# Refining a helical minibinder against Planococcus dUTP diphosphatase

The binder covers a mixed surface on dUTP diphosphatase from Planococcus. Acidic side chains line one helix, aromatic ones cluster beside them, and a neighboring loop offers both hydrophobic side chains and exposed backbone. The 85-residue minibinder lays two helices across this patch.

Target sequence: MELSALFEKQQQLEAEIERNHPVRPGENRLKKQLLALIVELAEAANDWRGFKYWSVDQEAKETLLEEYCDVLHLFLAIGLRIGKTELPEGFVMLASEDVEDCLLDIFEEVPQIEWSSYCWNFSFYRFLELGDLLGFNWEQISDAYMAKHEINWQRQEAGY

Starting binder: MKTAEELKKELEKQPEKQIESGIRKWRKKLEYIEKGEEAGNEENFKKAIRNAKVFLRDYAKDFVEDLKKKLEEIEEAEKEEKEKQ

The predicted pose of the binder on its target:
């Protein structure tokens, strides 16, 4: 898994966003990014559909990979803001059996990133394990990330 | 921008919050070790031990750095407040 290329692309986008939308005096942009991540994670859970015990339709939507990558963009953006630009040495993913536990762990930990930078590590590891549980390999994730990055970049050049 | 006094109040509670959060994550690491042992899965047991060691190293580093950053913020806020005189 090669995250360095994705961090480099995200850094370019964050710099362009900062030029177009400078952080204002008194603005807590980290908090806004954390909230955005929570919203996008909820959208990904809605696309996954597996927690919807009341529905006869619990199959994941075709847009799930795109929603997963929207969350990935925000994890990388937050990482850059707090000085996290790589996975630490020695971490290995464990086989996980439960999508709900991954999601709930991330939901619990992400708000704590505002005061504990290690919560980014913990939640990002759970997020990577989530991707594995959802059946996505790194090539799929990387390709989807790069496609969305291009869209986000074009939006910034157009004055979005 | 928060005042130096507001930042000092946050600092008073921050180490306790970080420790409580770290204990919860440590319990998760122990849970993975137990699952690997109970299943007789030597590979997952070794991976869980390795991840617990990585947690201890990285959590301790981040704990210290987060507190250092808060102290630097307080220093800067105090300097700016004095310069407004």
């Amino acid at each position: 898994m090669e995250l360095s290329a994705l961090f480099e692309k995200q850094q370019q986008l964050e710099a362009e966003i900062e030029r177009n939308h400078p952080v204002r005096p008194g603005e807590n942009r980290l908090k806004k990014q954390l909230l955005a991540l929570i919203v996008e994670l909820a959208e990904a859970a809605n696309d996954w559909r597996g927690f919807k015990y009341w529905s006869v339709d619990q199959e994941a939507k075709e847009t799930l990979l795109e929603e997963y990558c929207d969350v990935l963009h925000l994890f990388l953006a937050i990482g850059l803001r707090i000085g996290k630009t790589e996975l630490p040495e020695g971490f290995v993913m464990l086989a996980s059996e439960d999508v709900e536990d991954c999601l709930l762990d991330i939901f619990e930990e992400v708000p704590q990133i505002e005061w504990s930078s290690y919560c980014w590590n913990f939640s990002f590891y759970r997020f990577l394990e989530l991707g594995d549980l959802l059946g996505f390999n790194w090539e799929q994730i990387s390709d989807a990330y790069m496609a969305k990055h291009e869209i986000n970049w074009q939006r910034q050049e157009a004055g979005y | 921008m928060k005042t130096a006094e507001e930042l000092k109040k946050e600092l008073e509670k921050q180490p306790e919050k970080q420790i409580e959060s770290g204990i919860r994550k440590w319990r998760k690491k122990l849970e993975y070790i137990e699952k690997g042992e109970e299943a007789g899965n030597e590979e997952n047991f070794k991976k869980a031990i390795r991840n617990a060691k990585v947690f201890l190293r990285d959590y301790a580093k981040d704990f210290v750095e987060d507190l250092k950053k808060k102290l630097e913020e307080i220093e800067e806020a105090e300097k700016e407040e004095k310069e407004k005189q």

Nothing here was made or tested in a laboratory; all structures and binding effects are computed predictions.

Each candidate adds substitutions to the incumbent, the best design so far, and is compared with it. Substituted residues always belong to the binder, and the partners they touch belong to the target.

## 1. K25R and R50H

In the binder's first helix, K25 forms a salt bridge with target E109 and lies against Y118, C119 and F122. In the second, R50 rests on target G90 and V92 and hydrogen-bonds to the G90 backbone.

The candidate is predicted to bind worse, so the starting design stays. R25 keeps the salt bridge and H50 the hydrogen bond, but R25 leaves C119, and binder S21 loses target Q112 and W115. The bulkier arginine may shift the first helix, though the histidine could also be responsible.

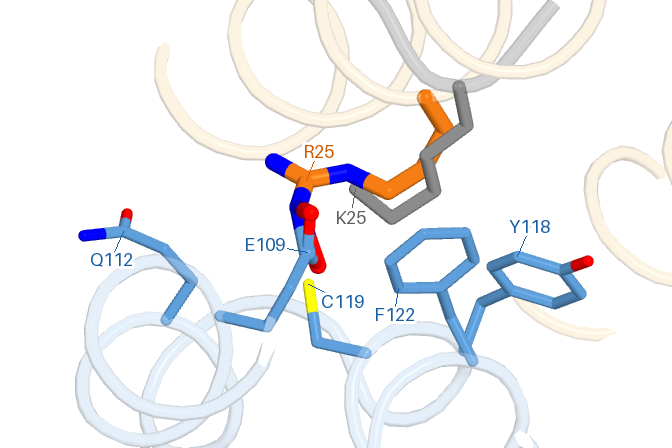
K25R beside target E109, Y118, C119 and F122, with the old side chain in gray, the new one in orange and target residues in blue. The close-ups each come from a single predicted structure, whose polar contacts are dashed; the text counts only contacts that most of the models share.

## 2. N44D and N51V

Both sites are in the second helix. N44 only grazes target L94, while N51 sits against F91 and V92 and hydrogen-bonds to the V92 backbone.

Predicted affinity hardly moves, and neither substitution is kept. D44 has no stable partner, and V51 lies against target V92, M93 and L94. Added hydrophobic contact may make up for the hydrogen bond that valine's side chain cannot form.

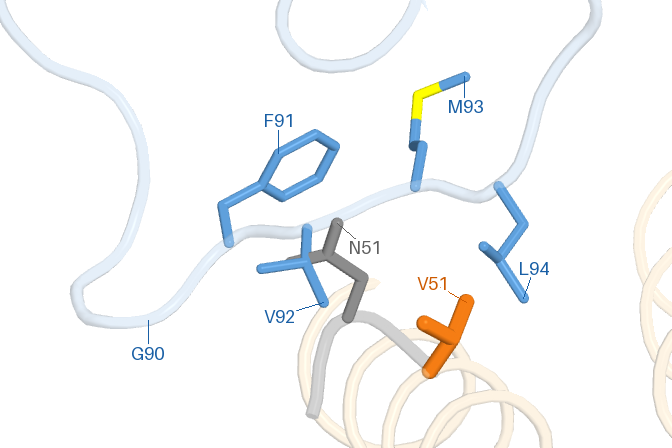
N51V along the target loop from G90 to L94.

## 3. K28M and F55L

K28, in the first helix, pairs with the carboxylate of target D105. F55, in the second, leans on the Y118 ring.

Predicted affinity falls sharply, and the pair is discarded. The complex cannot be modelled reliably, so the new contacts are unknown. Methionine removes a charge and leucine an aromatic face, and either loss could matter.

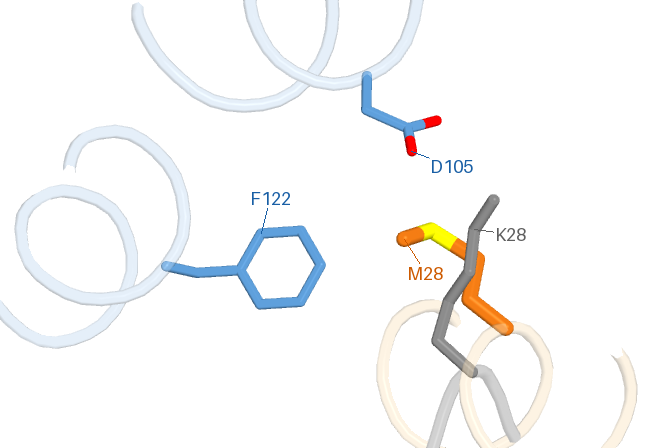
K28M with target D105 and F122.

## 4. R50E and Y59T

R50 hydrogen-bonds to the target's G90 backbone, and Y59, farther along the second helix, rests against Y118.

This candidate is predicted to bind far worse and is dropped. It yields no trustworthy binding geometry. Glutamate cannot donate a hydrogen bond to a backbone carbonyl, and threonine is much smaller than tyrosine, so both are plausible causes.

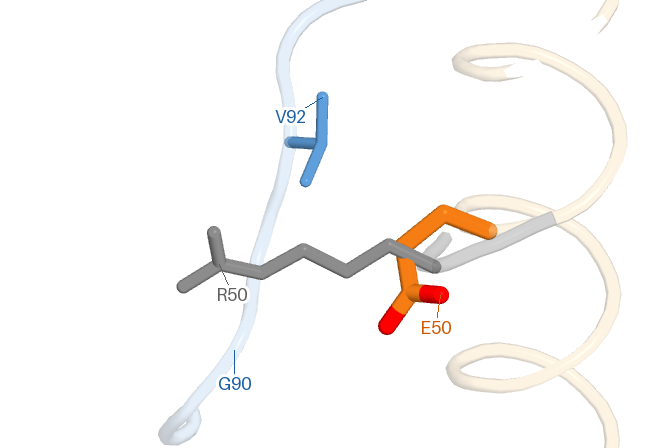
R50E with target G90 and V92.

## 5. K28H and R57W

K28 makes the salt bridge to target D105. R57, in the second helix, hydrogen-bonds to the backbone of target E89.

The result is a large fall in predicted affinity, leaving the incumbent in place. H28 hydrogen-bonds to D105 and touches F122, but W57 finds no lasting contact. Mostly neutral histidine is probably a weaker partner for an acid, and the hold on E89 is gone as well.

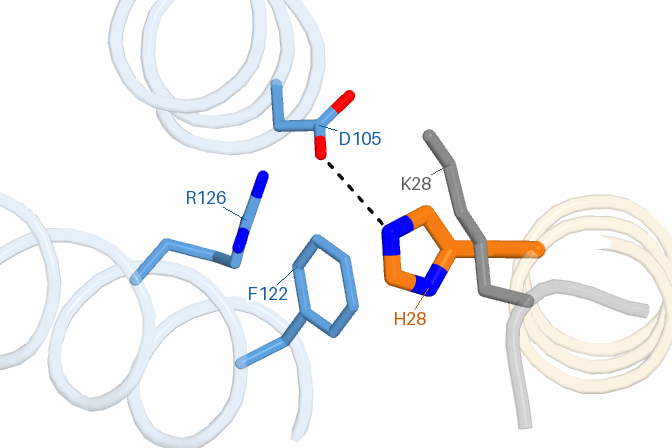
K28H with target D105, F122 and R126.

## 6. K13R and K25E

K13, in the first helix, has no consistent contact with the target. K25 pairs with E109 and lies across Y118, C119 and F122.

The candidate is predicted to bind better and becomes the incumbent, carrying both substitutions forward. R13 reaches target W115, whose broad ring suits a flat guanidinium group. E25 still touches Y118 and F122, but sits close to the like-charged E109.

Binder R24 now forms a salt bridge with E109 as well as E108, which may offset that repulsion. The lysine's salt bridge appears dispensable, although the gain cannot be assigned to either substitution alone.

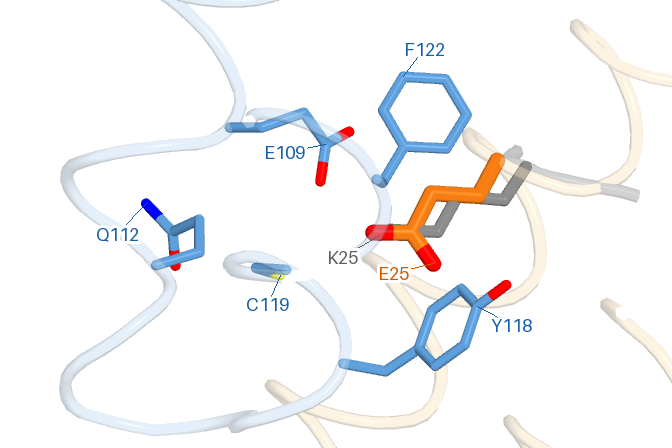
K25E among target E109, Y118, C119 and F122.

## 7. E10L and R24N

Early in the first helix, E10 brushes target W115. R24 engages the acidic pair E108 and E109.

Predicted affinity falls, and the incumbent holds. L10 still only brushes W115, while N24 makes just a glancing contact with Q112. A short, neutral amide probably cannot replace arginine at this acidic patch, even with binder K28 picking up E108.

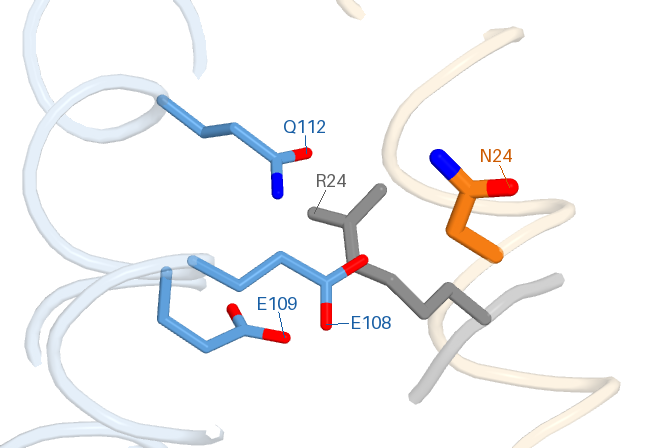
R24N near target E108, E109 and Q112.

## 8. R24I and D58G

R24 forms salt bridges with target E108 and E109, and D58, in the second helix, lies against Y118.

With these substitutions the binder is predicted to bind worse, so neither is retained. I24 touches E108 and Q112 but offers no charge, and G58 scarcely reaches Y118. Binder R57 also loses its bond to target E89. The missing arginine is again a likely cost, and glycine may add to it by loosening the helix.

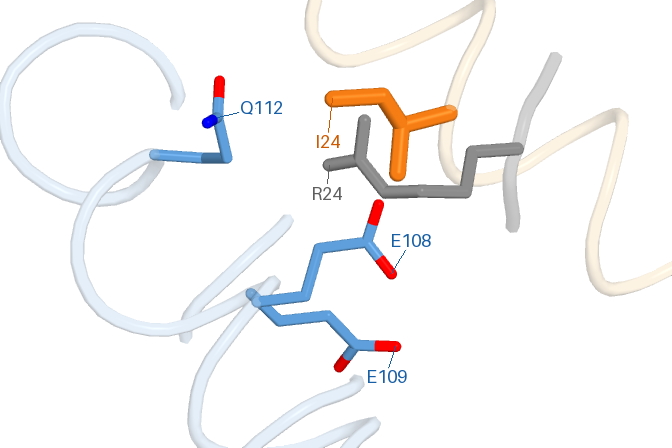
R24I near target E108, E109 and Q112.

## 9. N44S and K69P

In the current incumbent, N44 hydrogen-bonds to the backbone of target A95. K69, later in the second helix, skims I82.

Predicted affinity falls steeply, and the candidate is set aside. S44 hardly touches A95, and P69 has no stable partner. Because N44D was tolerated earlier, proline is the stronger suspect: it lacks the backbone NH that a helix relies on.

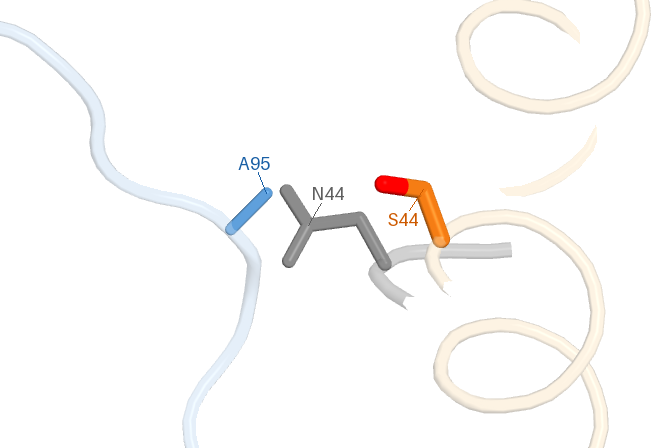
N44S near target A95, with the old binder laid onto the new pose.

## 10. R13M and R57V

R13 lies against target W115, and R57 hydrogen-bonds to the E89 backbone.

The pair is predicted to bind much worse and goes no further. M13 still touches W115, whereas V57 makes no persistent contact. As with R57W, losing the hold on the target loop is a likely cause. Methionine also gives up any cation–π attraction to the tryptophan, so position 13 may contribute.

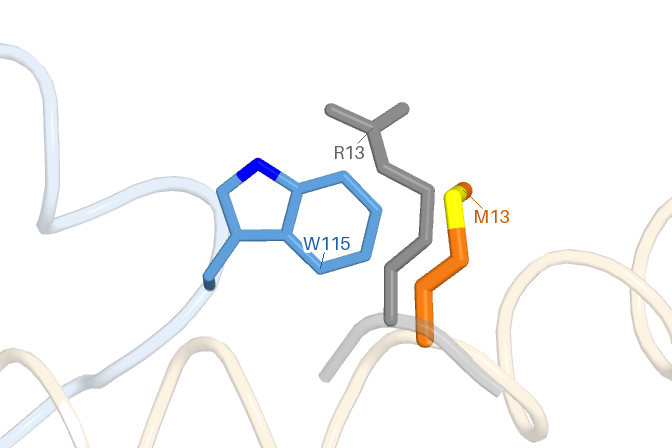
R13M against target W115.

## 11. R50Q and Y59F

R50 contacts target G90 and V92, with a hydrogen bond to the G90 backbone. Y59 rests against Y118.

Predicted affinity rises, and both substitutions enter the new incumbent. Q50 preserves the hydrogen bond and the V92 contact, and F59 stays against Y118. Elsewhere, binder Q14 bonds to the W115 backbone and N44 settles against L94.

The arginine's charge and the tyrosine's hydroxyl seem unnecessary. Still, H50 kept the same contacts as Q50 in a poorer candidate, so these contacts alone do not explain the gain.

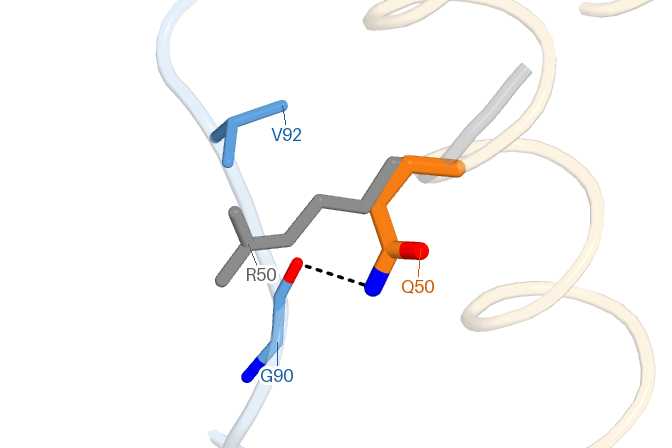
R50Q with target G90 and V92.

## 12. M1K and Y32E

M1, at the binder's N-terminus, grazes target G26. Y32, in the first helix, lies against L94 and hydrogen-bonds to R126.

This candidate is predicted to bind far worse, and the incumbent stands. K1 makes backbone hydrogen bonds with the target's R24 and G26. E32 keeps L94 but loses R126, and binder Q50 releases target G90. The new negative charge may be unwelcome near target D101 and D105, though the terminal substitution cannot be excluded.

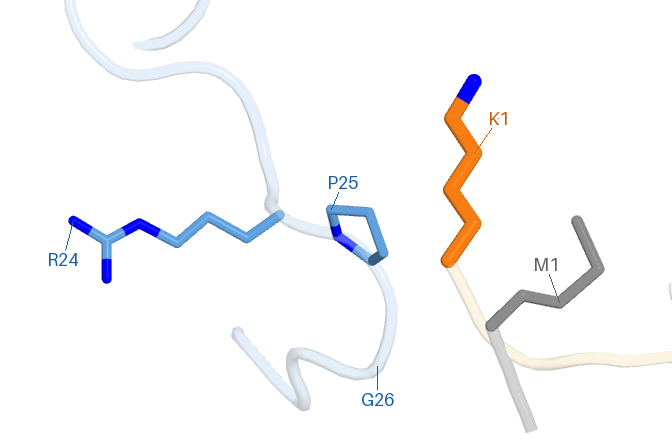
M1K beside the target's R24, P25 and G26.

## 13. S21T and E25L

S21, in the first helix, lightly touches target E109, Q112 and C119. One turn away, E25 lies against E109, Y118 and F122.

Predicted binding is essentially unchanged, so the incumbent remains. T21 meets target S116, and L25 keeps the glutamate's neighbors without its charge. Any relief from repulsion may be cancelled elsewhere, since binder Q14 loses its bond to W115 and N44 leaves L94.

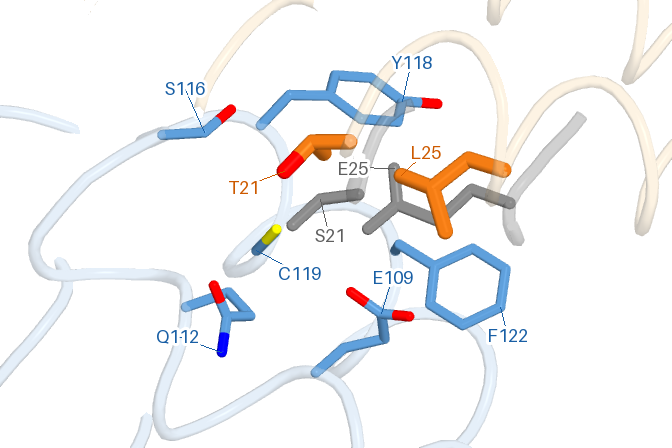
E25L and S21T with target E109, Q112, S116, Y118 and F122.

## 14. E25L and E83A

E25 sits between target E109 and the rings of Y118 and F122. E83, near the binder's C-terminus, has no regular contact with the target.

Predicted affinity stays about level, and neither substitution is adopted. A83 also stays clear of the target, and L25 again touches E109, Y118 and F122. This cleaner comparison suggests that leucine serves about as well as glutamate, so negative charge is probably not required here.

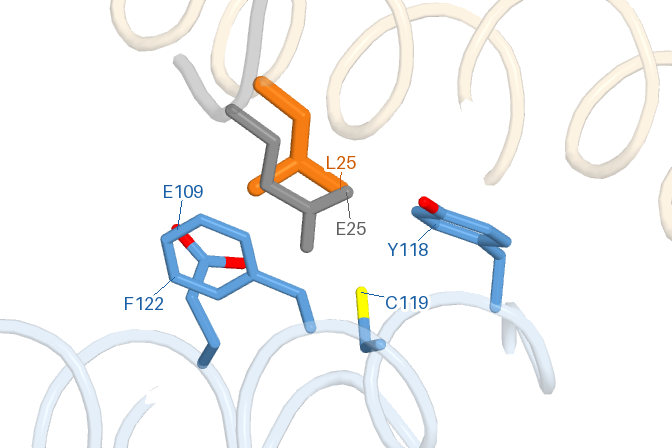
E25L among target E109, Y118, C119 and F122.

## 15. S21N and E25K

S21 has only faint contacts with target E109, Q112 and C119, while E25 lies close to E109 and against Y118 and F122.

The candidate is predicted to bind worse and is not kept. Yet N21 hydrogen-bonds to Q112 and touches S116 and C119, and K25 restores the E109 salt bridge. These added contacts do not explain the decline. One possibility, consistent with K25R, is that a positive residue at 25 competes with binder R24 for the same acid.

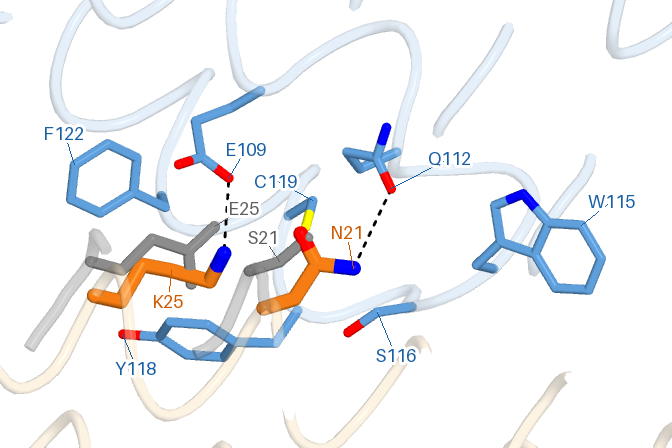
E25K and S21N with target E109, Q112, S116, Y118, C119 and F122.

## 16. K17R and Y32Q

K17, in the first helix, lies against target W115. Y32 touches L94 and hydrogen-bonds to R126.

There is little change in predicted affinity, and the incumbent carries on. R17 keeps W115, and Q32 keeps L94 without bonding to R126. That bond therefore seems optional, which makes charge a likelier explanation than the missing ring for the poor result with Y32E.

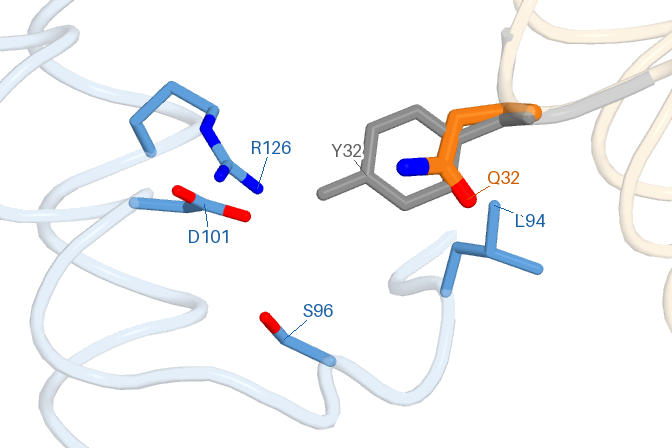
Y32Q with target L94, S96, D101 and R126.

## 17. F59M and D66T

F59 rests against target Y118. D66, two turns along the second helix, hydrogen-bonds to both the side chain and the backbone of S117.

Predicted affinity falls a long way, and both substitutions are rejected. No dependable model of the complex emerges. As with Y59T, removing the ring may weaken packing on Y118, but threonine is also unlikely to reproduce the carboxylate's grip on S117.

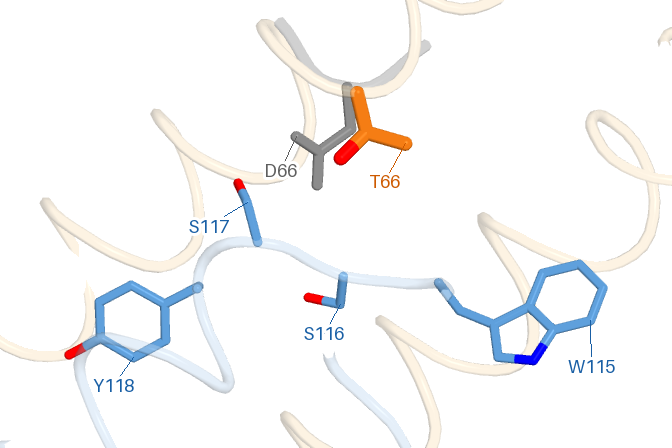
D66T near target W115, S116, S117 and Y118, with the variant laid onto the earlier design's pose.

## The final design

The best design is candidate 11, which carries K13R, K25E, R50Q and Y59F. It is predicted to bind far better than the starting design, and its interface is modelled with confidence.

Final binder: MKTAEELKKELERQPEKQIESGIREWRKKLEYIEKGEEAGNEENFKKAIQNAKVFLRDFAKDFVEDLKKKLEEIEEAEKEEKEKQ

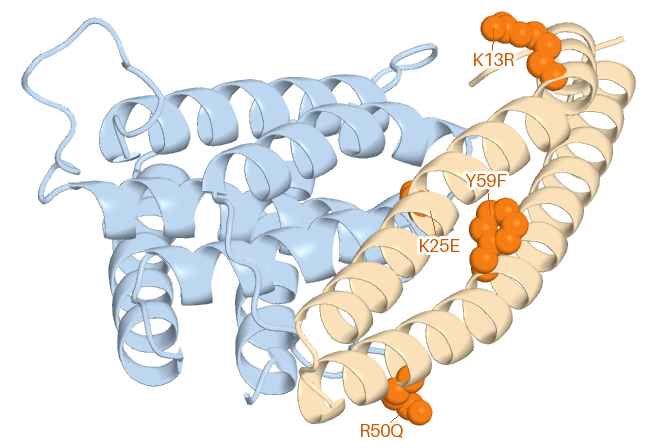
The final complex, with the target in pale blue, the binder in pale orange and side chains that differ from the start as orange spheres.

## What this target wants from a binder

Substitutions came in pairs, so preferences at single positions are inferences. Facing the acidic helix, the predictions favor long, positive side chains at binder 24 and 28, which pair with target E108, E109 and D105. Position 25, against Y118 and F122, does about equally well with glutamate or leucine, while lysine and arginine appear in poorer designs.

Around target Y118, the predictions favor aromatic rings at binder 55 and 59, supported by D58. Nearby, binder D62 pairs with target K84, and D66 holds S117. Target W115 is covered by binder E10, R13, Q14 and K17, with arginine also tolerated at 17.

Along the target loop, the favored design uses side chains that hydrogen-bond to backbone: R57 to E89, Q50 to G90 and N51 to V92, although valine is tolerated at 51. Binder Y32, N44 and K47 cover target L94.

The predictions argue against removing the positive charge at 24, 28 or 57, losing the ring at 55 or 59, placing an acid at 32 or 50, and putting proline or glycine into the second helix. An added salt bridge or hydrogen bond does not by itself mean that predicted affinity will rise.